The target is a NUDIX hydrolase from Chloroflexota, and the chain shown may be only one domain of it. NUDIX enzymes typically cleave a nucleoside diphosphate linked to some other group. The binder is a 67-residue minibinder, changed a few residues at a time, and each candidate is compared with the best design so far, called the reference. Structures and outcomes alike come from a prediction model, not from measurement, and may not reflect real binding.

Target sequence: MKRKVAAFILRTNPSGVPEMLFHAFVTDPTLPWRLPGGGIEDGEAPEQALYRELREETGLVDLQFIRKLGVQSYYKPYIRADVERHDYLLRASGELPDRWEHQVQGNGADADDIFGFHWLDARHLAGIDEEHRPYLTPDYIPELFKVEQS

Starting binder, the first reference: GEGPLNASERELLALVEKVKAAPVVTKEDIAPLSELLKDGVFDKENPAALRVEDAAIRQIYDFKSDN

This is the structural model for those sequences.
Amino acid sequence: MKRKVAAFILRTNPSGVPEMLFHAFVTDPTLPWRLPGGGIEDGEAPEQALYRELREETGLVDLQFIRKLGVQSYYKPYIRADVERHDYLLRASGELPDRWEHQVQGNGADADDIFGFHWLDARHLAGIDEEHRPYLTPDYIPELFKVEQS
Amino acid sequence: GEGPLNASERELLALVEKVKAAPVVTKEDIAPLSELLKDGVFDKENPAALRVEDAAIRQIYDFKSDN
């Protein structure tokens, strides 16, 4: 069993449209984009792993915790193990760039990677990785879809 | 109704199979997949070729995501 966290980070753009943060692999642009996240270490609570991974992968601070979206379970053939993924909804506050790059920090496995961060709205989710894309739905994360306007 | 693979596609499939067989996947194992995806000639109308391309992309993604 491998435990992971995933950060679903929202903002509202200047036109009032909700957007979510994803990253590309800058040196391998044909790869699907993904959410920030990563493995939970031994003895680490899921929320501790969440904020550690956010610092290491994105460099972001000033994220507002909204809620835990859920816990997803699946088998991943590449690691020959079941995955337990803890999903969290956060909101970016203050001014953030529309795009930036971040040199991955921490472990040696990803030391050469540069992540390119982008905000996408609900119309542009087709290129997101297959582990996350099925959960980018109005039922799981309604805030991305503007289901209510008074 | 699929067609035969061309030379680039056959080479990519062989590299994918080599990576899948490796007990430990290294950067040296992955780099040829990335290079061939950029430089090779791929029939976008052949479903068999599309599956080979998708398999290669998945190996690269999993290496970067879980290594």
């Amino acid at each position: 069993m491998k435990r992971k966290v995933a950060a679903f980070i929202l903002r509202t753009n200047p036109s009032g449209v909700p957007e979510m943060l994803f990253h590309a692999f800058v040196t391998d642009p044909t790869l699907p984009w993904r959410l920030p996240g990563g493995g939970i270490e031994d003895g680490e609570a899921p929320e501790q792993a969440l904020y550690r991974e956010l610092r290491e992968e994105t460099g972001l601070v000033d994220l507002q915790f909204i809620r835990k979206l859920g816990v997803q379970s699946y088998y991943k053939p590449y690691i020959r193990a079941d995955v337990e993924r803890h999903d969290y909804l956060l909101r970016a506050s203050g001014e953030l760039p529309d795009r930036w790059e971040h040199q991955v920090q921490g472990n040696g496995a990803d030391a050469d990677d540069i992540f390119g961060f982008h905000w996408l709205d609900a119309r542009h989710l087709a290129g997101i990785d297959e582990e996350h894309r099925p959960y980018l739905t109005p039922d799981y994360i309604p805030e991305l879809f503007k289901v209510e306007q008074s | 109704g699929e067609g035969p693979l061309n030379a680039s596609e056959r080479e990519l499939l062989a590299l994918v199979e080599k990576v899948k067989a490796a007990p430990v996947v290294t950067k040296e194992d992955i780099a040829p997949l990335s290079e061939l995806l950029k430089d090779g000639v791929f029939d976008k109308e052949n479903p068999a070729a599309l599956r080979v391309e998708d398999a290669a992309i998945r190996q690269i993604y999993d290496f970067k995501s879980d290594n």

The site on the target mixes strands and loops. It has a greasy patch (Phe25, Leu31, Pro32), a basic patch (Lys2, Lys4, Lys76, Arg80) beside Tyr78 and Ile79, and several acids (Asp28, Asp110, Asp113, Asp129, Glu130, Glu131). The starting binder meets it mostly with helix 3. There, binder Ile57 and Ile60 rest on Leu31, Tyr61 covers Phe25 and Pro32, Arg58 pairs with Glu130, Lys64 with Asp28 and Asp113, and Asp62 with Lys76. In the tail that follows, Asp66 pairs with Lys4 and Lys76.

The first candidate carries one change, Phe63Met, in helix 3. The binder's Phe63 makes only slight contact with the target's Tyr78. The modelled interface deteriorates badly, and the starting design remains the reference. The model no longer places the binder with confidence, so there are no new contacts to read. Methionine is greasy but lacks an aromatic ring, which may matter here, though so light a contact does not explain so large a loss.

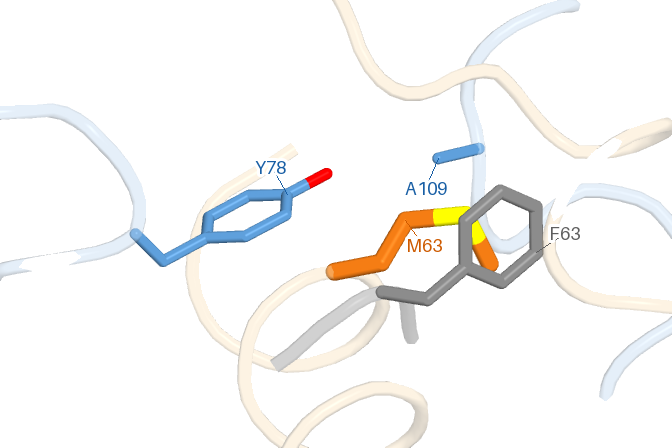
Close-up of Phe63Met, with the old side chain in gray, the new one in orange and the target's Tyr78 and Asp110's neighbor Ala109 in blue. Here and below, any dashes link polar atoms that lie close in one sampled model; a bond that most other predictions lack is treated as absent in the text.

The next candidate combines Lys27Glu/Ile60Phe/Asp66Glu/Asn67Asp. In the reference, Lys27 in helix 2 grazes the target's Asp112, Ile60 sits against Leu31, Asp66 pairs with Lys4 and Lys76, and Asn67 grazes Ala109. The modelled interface deteriorates, and the reference stands. The binder settles in a different pose: Phe60 now lies against the target's Glu47, Gln48 and Tyr51, while the other three new residues find no lasting partner. Because the whole binder moves, no single change can be blamed.

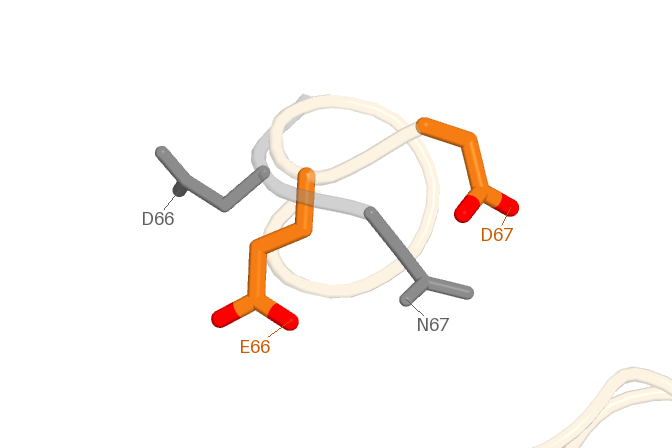
Close-up of Asp66Glu/Asn67Asp, with the old binder laid onto the new pose and no target residue near enough to be drawn.

Lys27Asp/Ser34Asp/Ile60Lys comes next. Lys27 and Ser34, both in helix 2, lightly touch the target's Asp112 and Asp28, and Ile60 again covers Leu31. The modelled interface deteriorates sharply, so nothing is carried forward. No trustworthy placement remains. A likely contributor is charge: two new acids would face target acids, and a lysine would replace a greasy side chain at Leu31. The three effects cannot be separated.

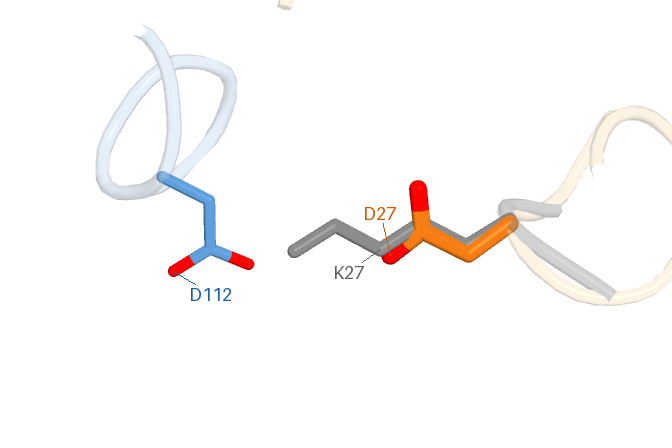
Close-up of Lys27Asp, laid onto the earlier design's pose, with the target's Asp112.

Another candidate revisits two of these positions with Lys27Ala/Ser34Tyr/Phe63Leu. The old residues make only light contacts, with the target's Asp112, Asp28 and Tyr78 respectively. Again the modelled interface deteriorates by a wide margin, and the reference is unchanged. The binder's placement is lost. Leucine at 63, like methionine, removes the aromatic ring, but the other two changes may share in the damage.

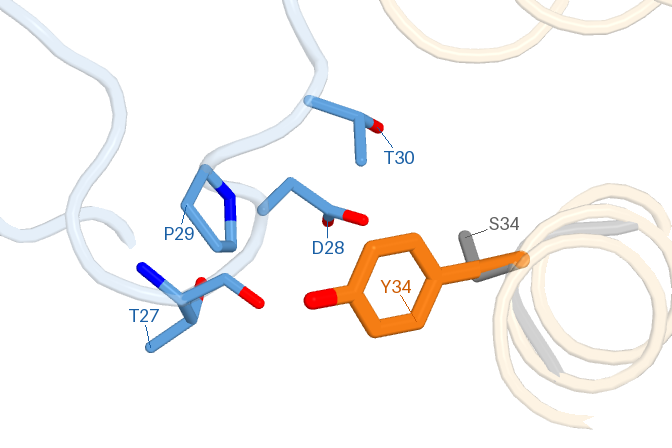
Close-up of Ser34Tyr, laid onto the earlier design's pose, with the target's Thr27, Asp28, Pro29 and Thr30.

Asp62Gly/Phe63Lys/Lys64Gln/Asp66Ala alters four neighbors at once. Asp62 pairs with the target's Lys76 and touches Tyr78, though it also lies near the like-charged Glu131. Phe63 brushes Tyr78, Lys64 bridges to Asp28 and Asp113, and Asp66 pairs with Lys4 and Lys76. There is a severe deterioration in the modelled interface, and the reference holds. With no confident placement, the plainest inference is that removing three charged side chains strips away several pairings together.

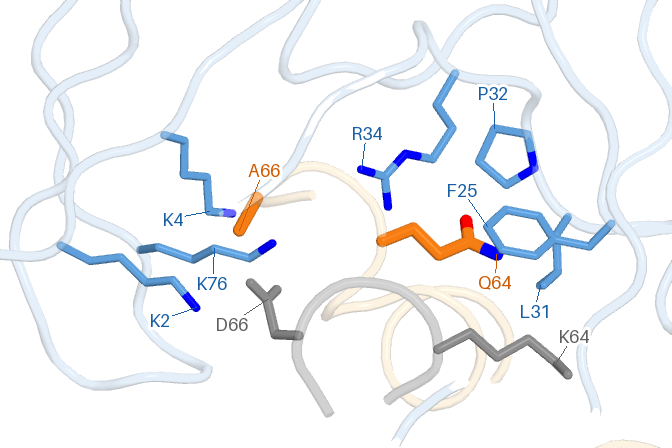
Close-up of Lys64Gln/Asp66Ala, laid onto the earlier design's pose, with the target's Lys2, Lys4, Phe25, Leu31, Pro32, Arg34 and Lys76.

The following candidate is Gln59Ile/Phe63Tyr/Asn67Arg. All three old residues make slight contacts: Gln59 and Phe63 with the target's Tyr78, Asn67 with Ala109. The modelled interface improves, and all three changes enter the reference. Ile59 now rests on Tyr78, and Tyr63 on Ile79 and Ala109. Arg67 pairs with Glu53, Glu57 and Asp110, despite sitting near the like-charged Arg34. Asp62 loses its pairing with Lys76 and Asp66 its pairing with Lys4. The new positive charge among target acids probably helps, but the three changes arrive together.

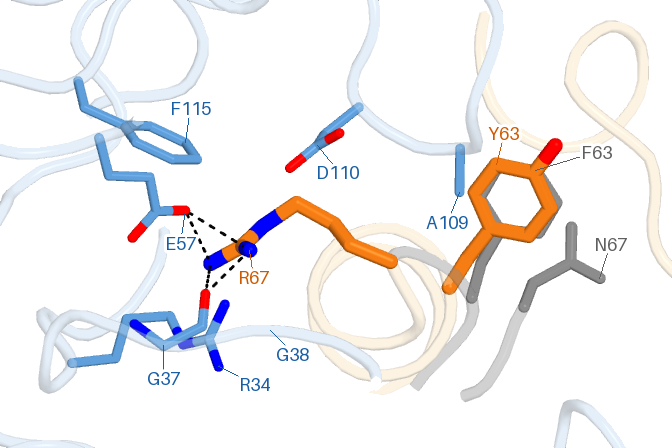
Close-up of Asn67Arg/Phe63Tyr, with the old binder laid onto the new pose and the target's Arg34, Gly37, Gly38, Glu57, Ala109, Asp110 and Phe115.

Val24Met/Lys27Glu/Asp62Asn is tried on this new reference. Val24, in a loop, skims the target's Arg80; Lys27 now pairs with Asp112; Asp62 touches Lys76 and lies near Glu131. The modelled interface deteriorates, and the changes are dropped. Asn62 hydrogen-bonds to Lys76 and touches Tyr78, but Met24 and Glu27 hold no steady contact, and the binder's Lys20 loses its contacts with Tyr78 and Arg80. Glutamate at 27 gives up an attraction to Asp112, one plausible part of the loss.

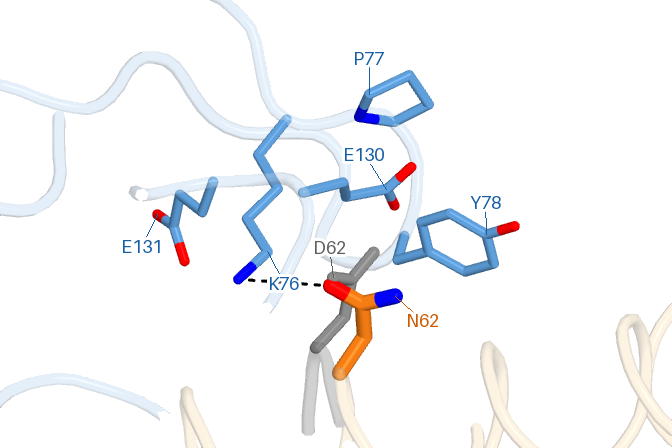
Close-up of Asp62Asn, with the target's Lys76, Pro77, Tyr78, Glu130 and Glu131.

Ile57Asp/Ile59Gln/Tyr63Phe/Arg67Asn restores the starting residues at 59, 63 and 67 and adds a new one at 57. Ile57 lies on the target's Thr30 and Leu31, Ile59 on Tyr78, Tyr63 on Ile79 and Ala109, and Arg67 pairs with Glu53, Glu57 and Asp110. The modelled interface deteriorates greatly, and the reference stays. The placement is lost. Since this candidate differs from the starting design only by Asp57, and that design did have a placement, the aspartate is the likely culprit: a charge sits poorly against Leu31.

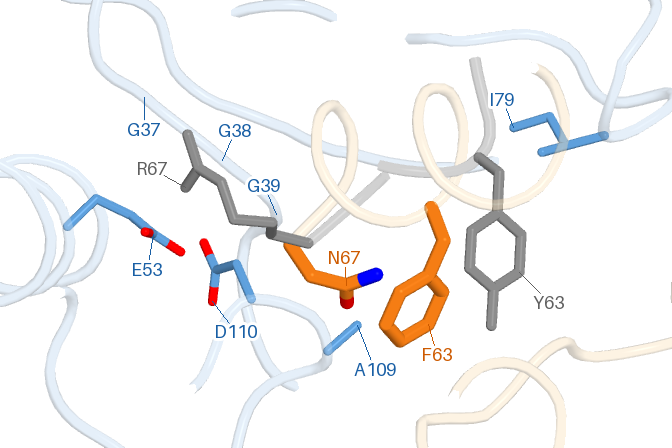
Close-up of Arg67Asn/Tyr63Phe, with the target's Gly37, Gly38, Gly39, Glu53, Ile79, Ala109 and Asp110.

A smaller candidate pairs Lys38Glu/Arg67Asn. Lys38, in helix 2, reaches the backbone of the target's Thr27 with its side chain, and Arg67 has the acidic partners just described. The modelled interface deteriorates, and neither change is kept. Glu38 finds no steady contact, and Asn67 merely skims Asp110. Losing the positive charge at 67 would weaken its attraction to the acids, but the share owed to each change is unknown.

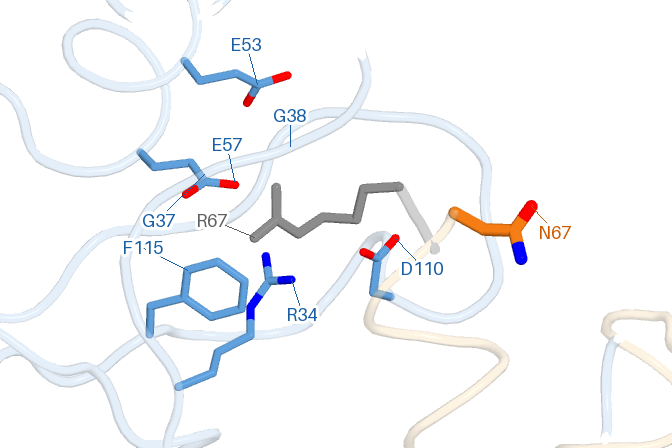
Close-up of Arg67Asn, with the target's Arg34, Gly37, Gly38, Glu53, Glu57, Asp110 and Phe115.

Val24Lys/Asp54Lys follows. Val24 still only skims the target's Arg80, and Asp54, in helix 3, has no steady target contact. The modelled interface improves, and both lysines join the reference. Lys54 forms a salt bridge with Glu130, a natural match of charges, while Lys24 touches Arg80 as lightly as valine did. The contacts therefore point toward Lys54, without proving that it deserves the credit.

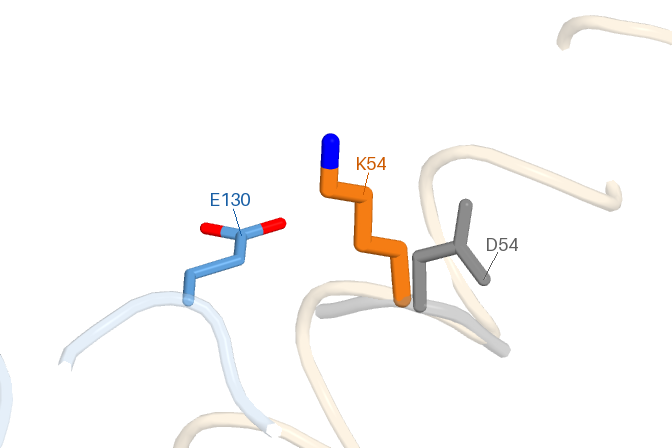
Close-up of Asp54Lys, with the target's Glu130.

Val25Gly/Ala55Met/Lys64Val comes next. Val25, in the loop, lies on the target's Tyr78, Ala55 grazes the same residue, and Lys64 pairs with Asp28 and Asp113. The modelled interface deteriorates heavily, leaving the reference as it was. The binder cannot be placed confidently. Valine at 64 cannot pair with the two acids, a probable cost, although the other changes may add to it.

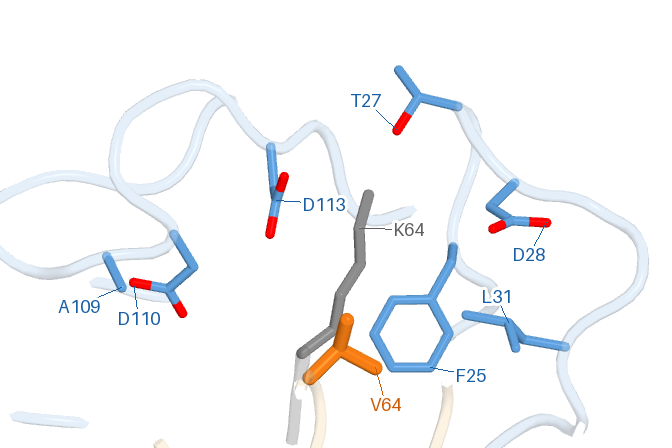
Close-up of Lys64Val, with the target's Phe25, Thr27, Asp28, Leu31, Ala109, Asp110 and Asp113.

Lys20Asp/Ile57Gln/Ser65Thr/Arg67Val touches both ends of the interface. Lys20, in helix 1, lies on the target's Tyr78 and hydrogen-bonds through its backbone to Arg80. Ile57 covers Thr30 and Leu31, Ser65 hydrogen-bonds to Lys76 and, through its backbone, to Lys4, and Arg67 pairs with Glu53, Glu56, Glu57 and Asp110. The modelled interface improves, and all four changes are carried forward. Asp20 keeps the backbone bond, Gln57 gains a hydrogen bond to Thr30's backbone while still touching Leu31, and Thr65 keeps its bonds and adds contact with Phe25. Val67 gives up every salt bridge and rests on Gly39. Gln57 may succeed where aspartate did not because it is polar but uncharged; the group's gain cannot be divided further.

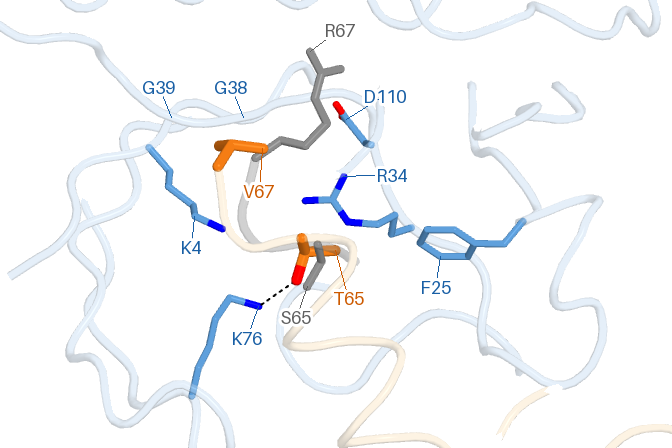
Close-up of Arg67Val/Ser65Thr, with the target's Lys4, Phe25, Arg34, Gly38, Gly39, Lys76 and Asp110.

Lys24Arg stands alone. Lys24 has slight contact with the target's Tyr78, Ile79 and Arg80. The modelled interface improves, and arginine becomes part of the reference. Arg24 now lies against Ile79, though close to the like-charged Lys2, and Tyr61 loses its contact with Pro32. The larger side chain may simply cover more of Ile79; the contacts offer no fuller explanation.

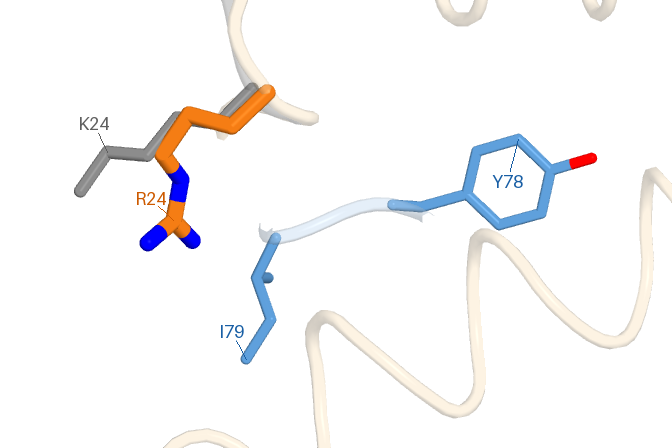
Close-up of Lys24Arg, with the target's Tyr78 and Ile79.

Val25Tyr/Lys38Tyr/Asp62Leu alters three contacting residues. Val25 touches the target's Tyr78 and shares a backbone hydrogen bond with it, Lys38 bonds to Thr27's backbone, and Asp62 pairs with Lys76 and bonds to Tyr78's backbone. The modelled interface deteriorates drastically, and the reference remains. No reliable placement survives. Leucine cannot replace aspartate's charge beside Lys76, but this candidate alone cannot show which change matters most.

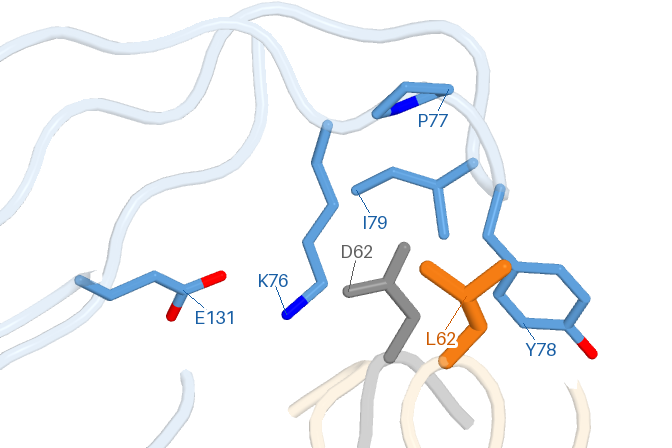
Close-up of Asp62Leu from the three-change candidate, with the target's Lys76, Pro77, Tyr78, Ile79 and Glu131.

Val25Ile/Tyr61Trp makes two milder swaps. Val25 has the Tyr78 contacts just described, and Tyr61 touches the target's Phe25 and Arg34 and hydrogen-bonds to Asp129 and Glu131. The modelled interface deteriorates, and both are set aside. Trp61 spreads over His23, Phe25, Leu31, Pro32 and Arg34 and bonds to Pro32's backbone, but loses both acids; Ile25 keeps its contact with Tyr78 without the backbone bond. More greasy contact evidently does not make up for what is lost, perhaps including those polar bonds.

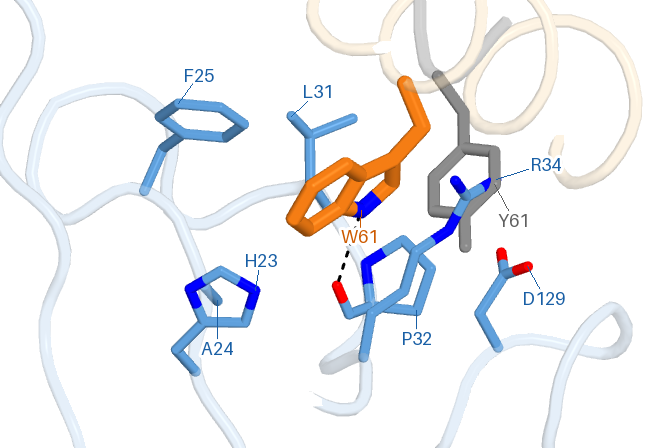
Close-up of Tyr61Trp, with the target's His23, Ala24, Phe25, Leu31, Pro32, Arg34 and Asp129.

Asp62Leu is then tested by itself. Asp62 still pairs with the target's Lys76 and bonds to Tyr78's backbone, with Glu131 nearby. The modelled interface deteriorates profoundly, and the reference is kept. The confident placement disappears with this one change. The likely reason is that leucine offers neither the negative charge for Lys76 nor a polar group for Tyr78's backbone.

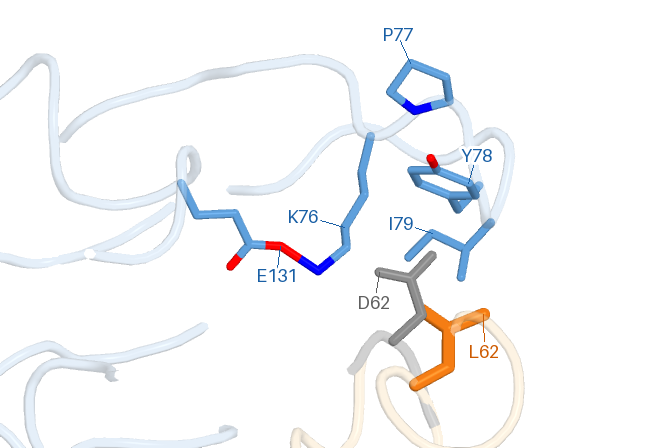
Close-up of Asp62Leu as a single change, with the target's Lys76, Pro77, Tyr78, Ile79 and Glu131.

The best design overall is therefore the reference that took in Lys24Arg. Relative to the start it carries Lys20Asp/Val24Arg/Asp54Lys/Ile57Gln/Gln59Ile/Phe63Tyr/Ser65Thr/Asn67Val, and its modelled interface is far better than the starting one.

Final binder: GEGPLNASERELLALVEKVDAAPRVTKEDIAPLSELLKDGVFDKENPAALRVEKAAQRIIYDYKTDV

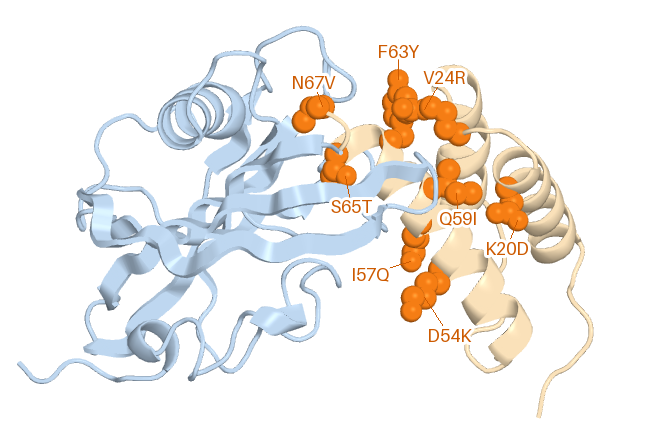
The whole final complex, with the target in pale blue, the binder in pale orange and the side chains that differ from the start as orange spheres.

What the predictions favor is a helix 3 whose charges match the target's. Position 62 wants an acid for Lys76: leucine alone ruins the modelled interface, and asparagine and glycine appear only in losing groups. Position 64 suits lysine, facing Asp28 and Asp113, and Lys54 and Arg58 suit Glu130. Asp66 faces the basic patch, and its replacements fare poorly, always in company.

Greasy and aromatic contacts fill the gaps. Ile60 suits Leu31, Ile59 suits Tyr78, and Tyr61 combines ring contact with bonds to acids. Position 63 seems to want an aromatic ring: methionine alone fails badly, and tyrosine belongs to a group that improves. Position 57 accepts uncharged glutamine but apparently not aspartate.

Around the edge, arginine is favored over lysine at 24, and the tested replacements for Val25 and Lys38 appear only in losing groups. Position 67 is less settled, since both arginine and valine arrive in improving groups. Above all, avoid removing a charge that already has an opposite partner, placing acids beside target acids, or trading polar bonds for greasy bulk alone.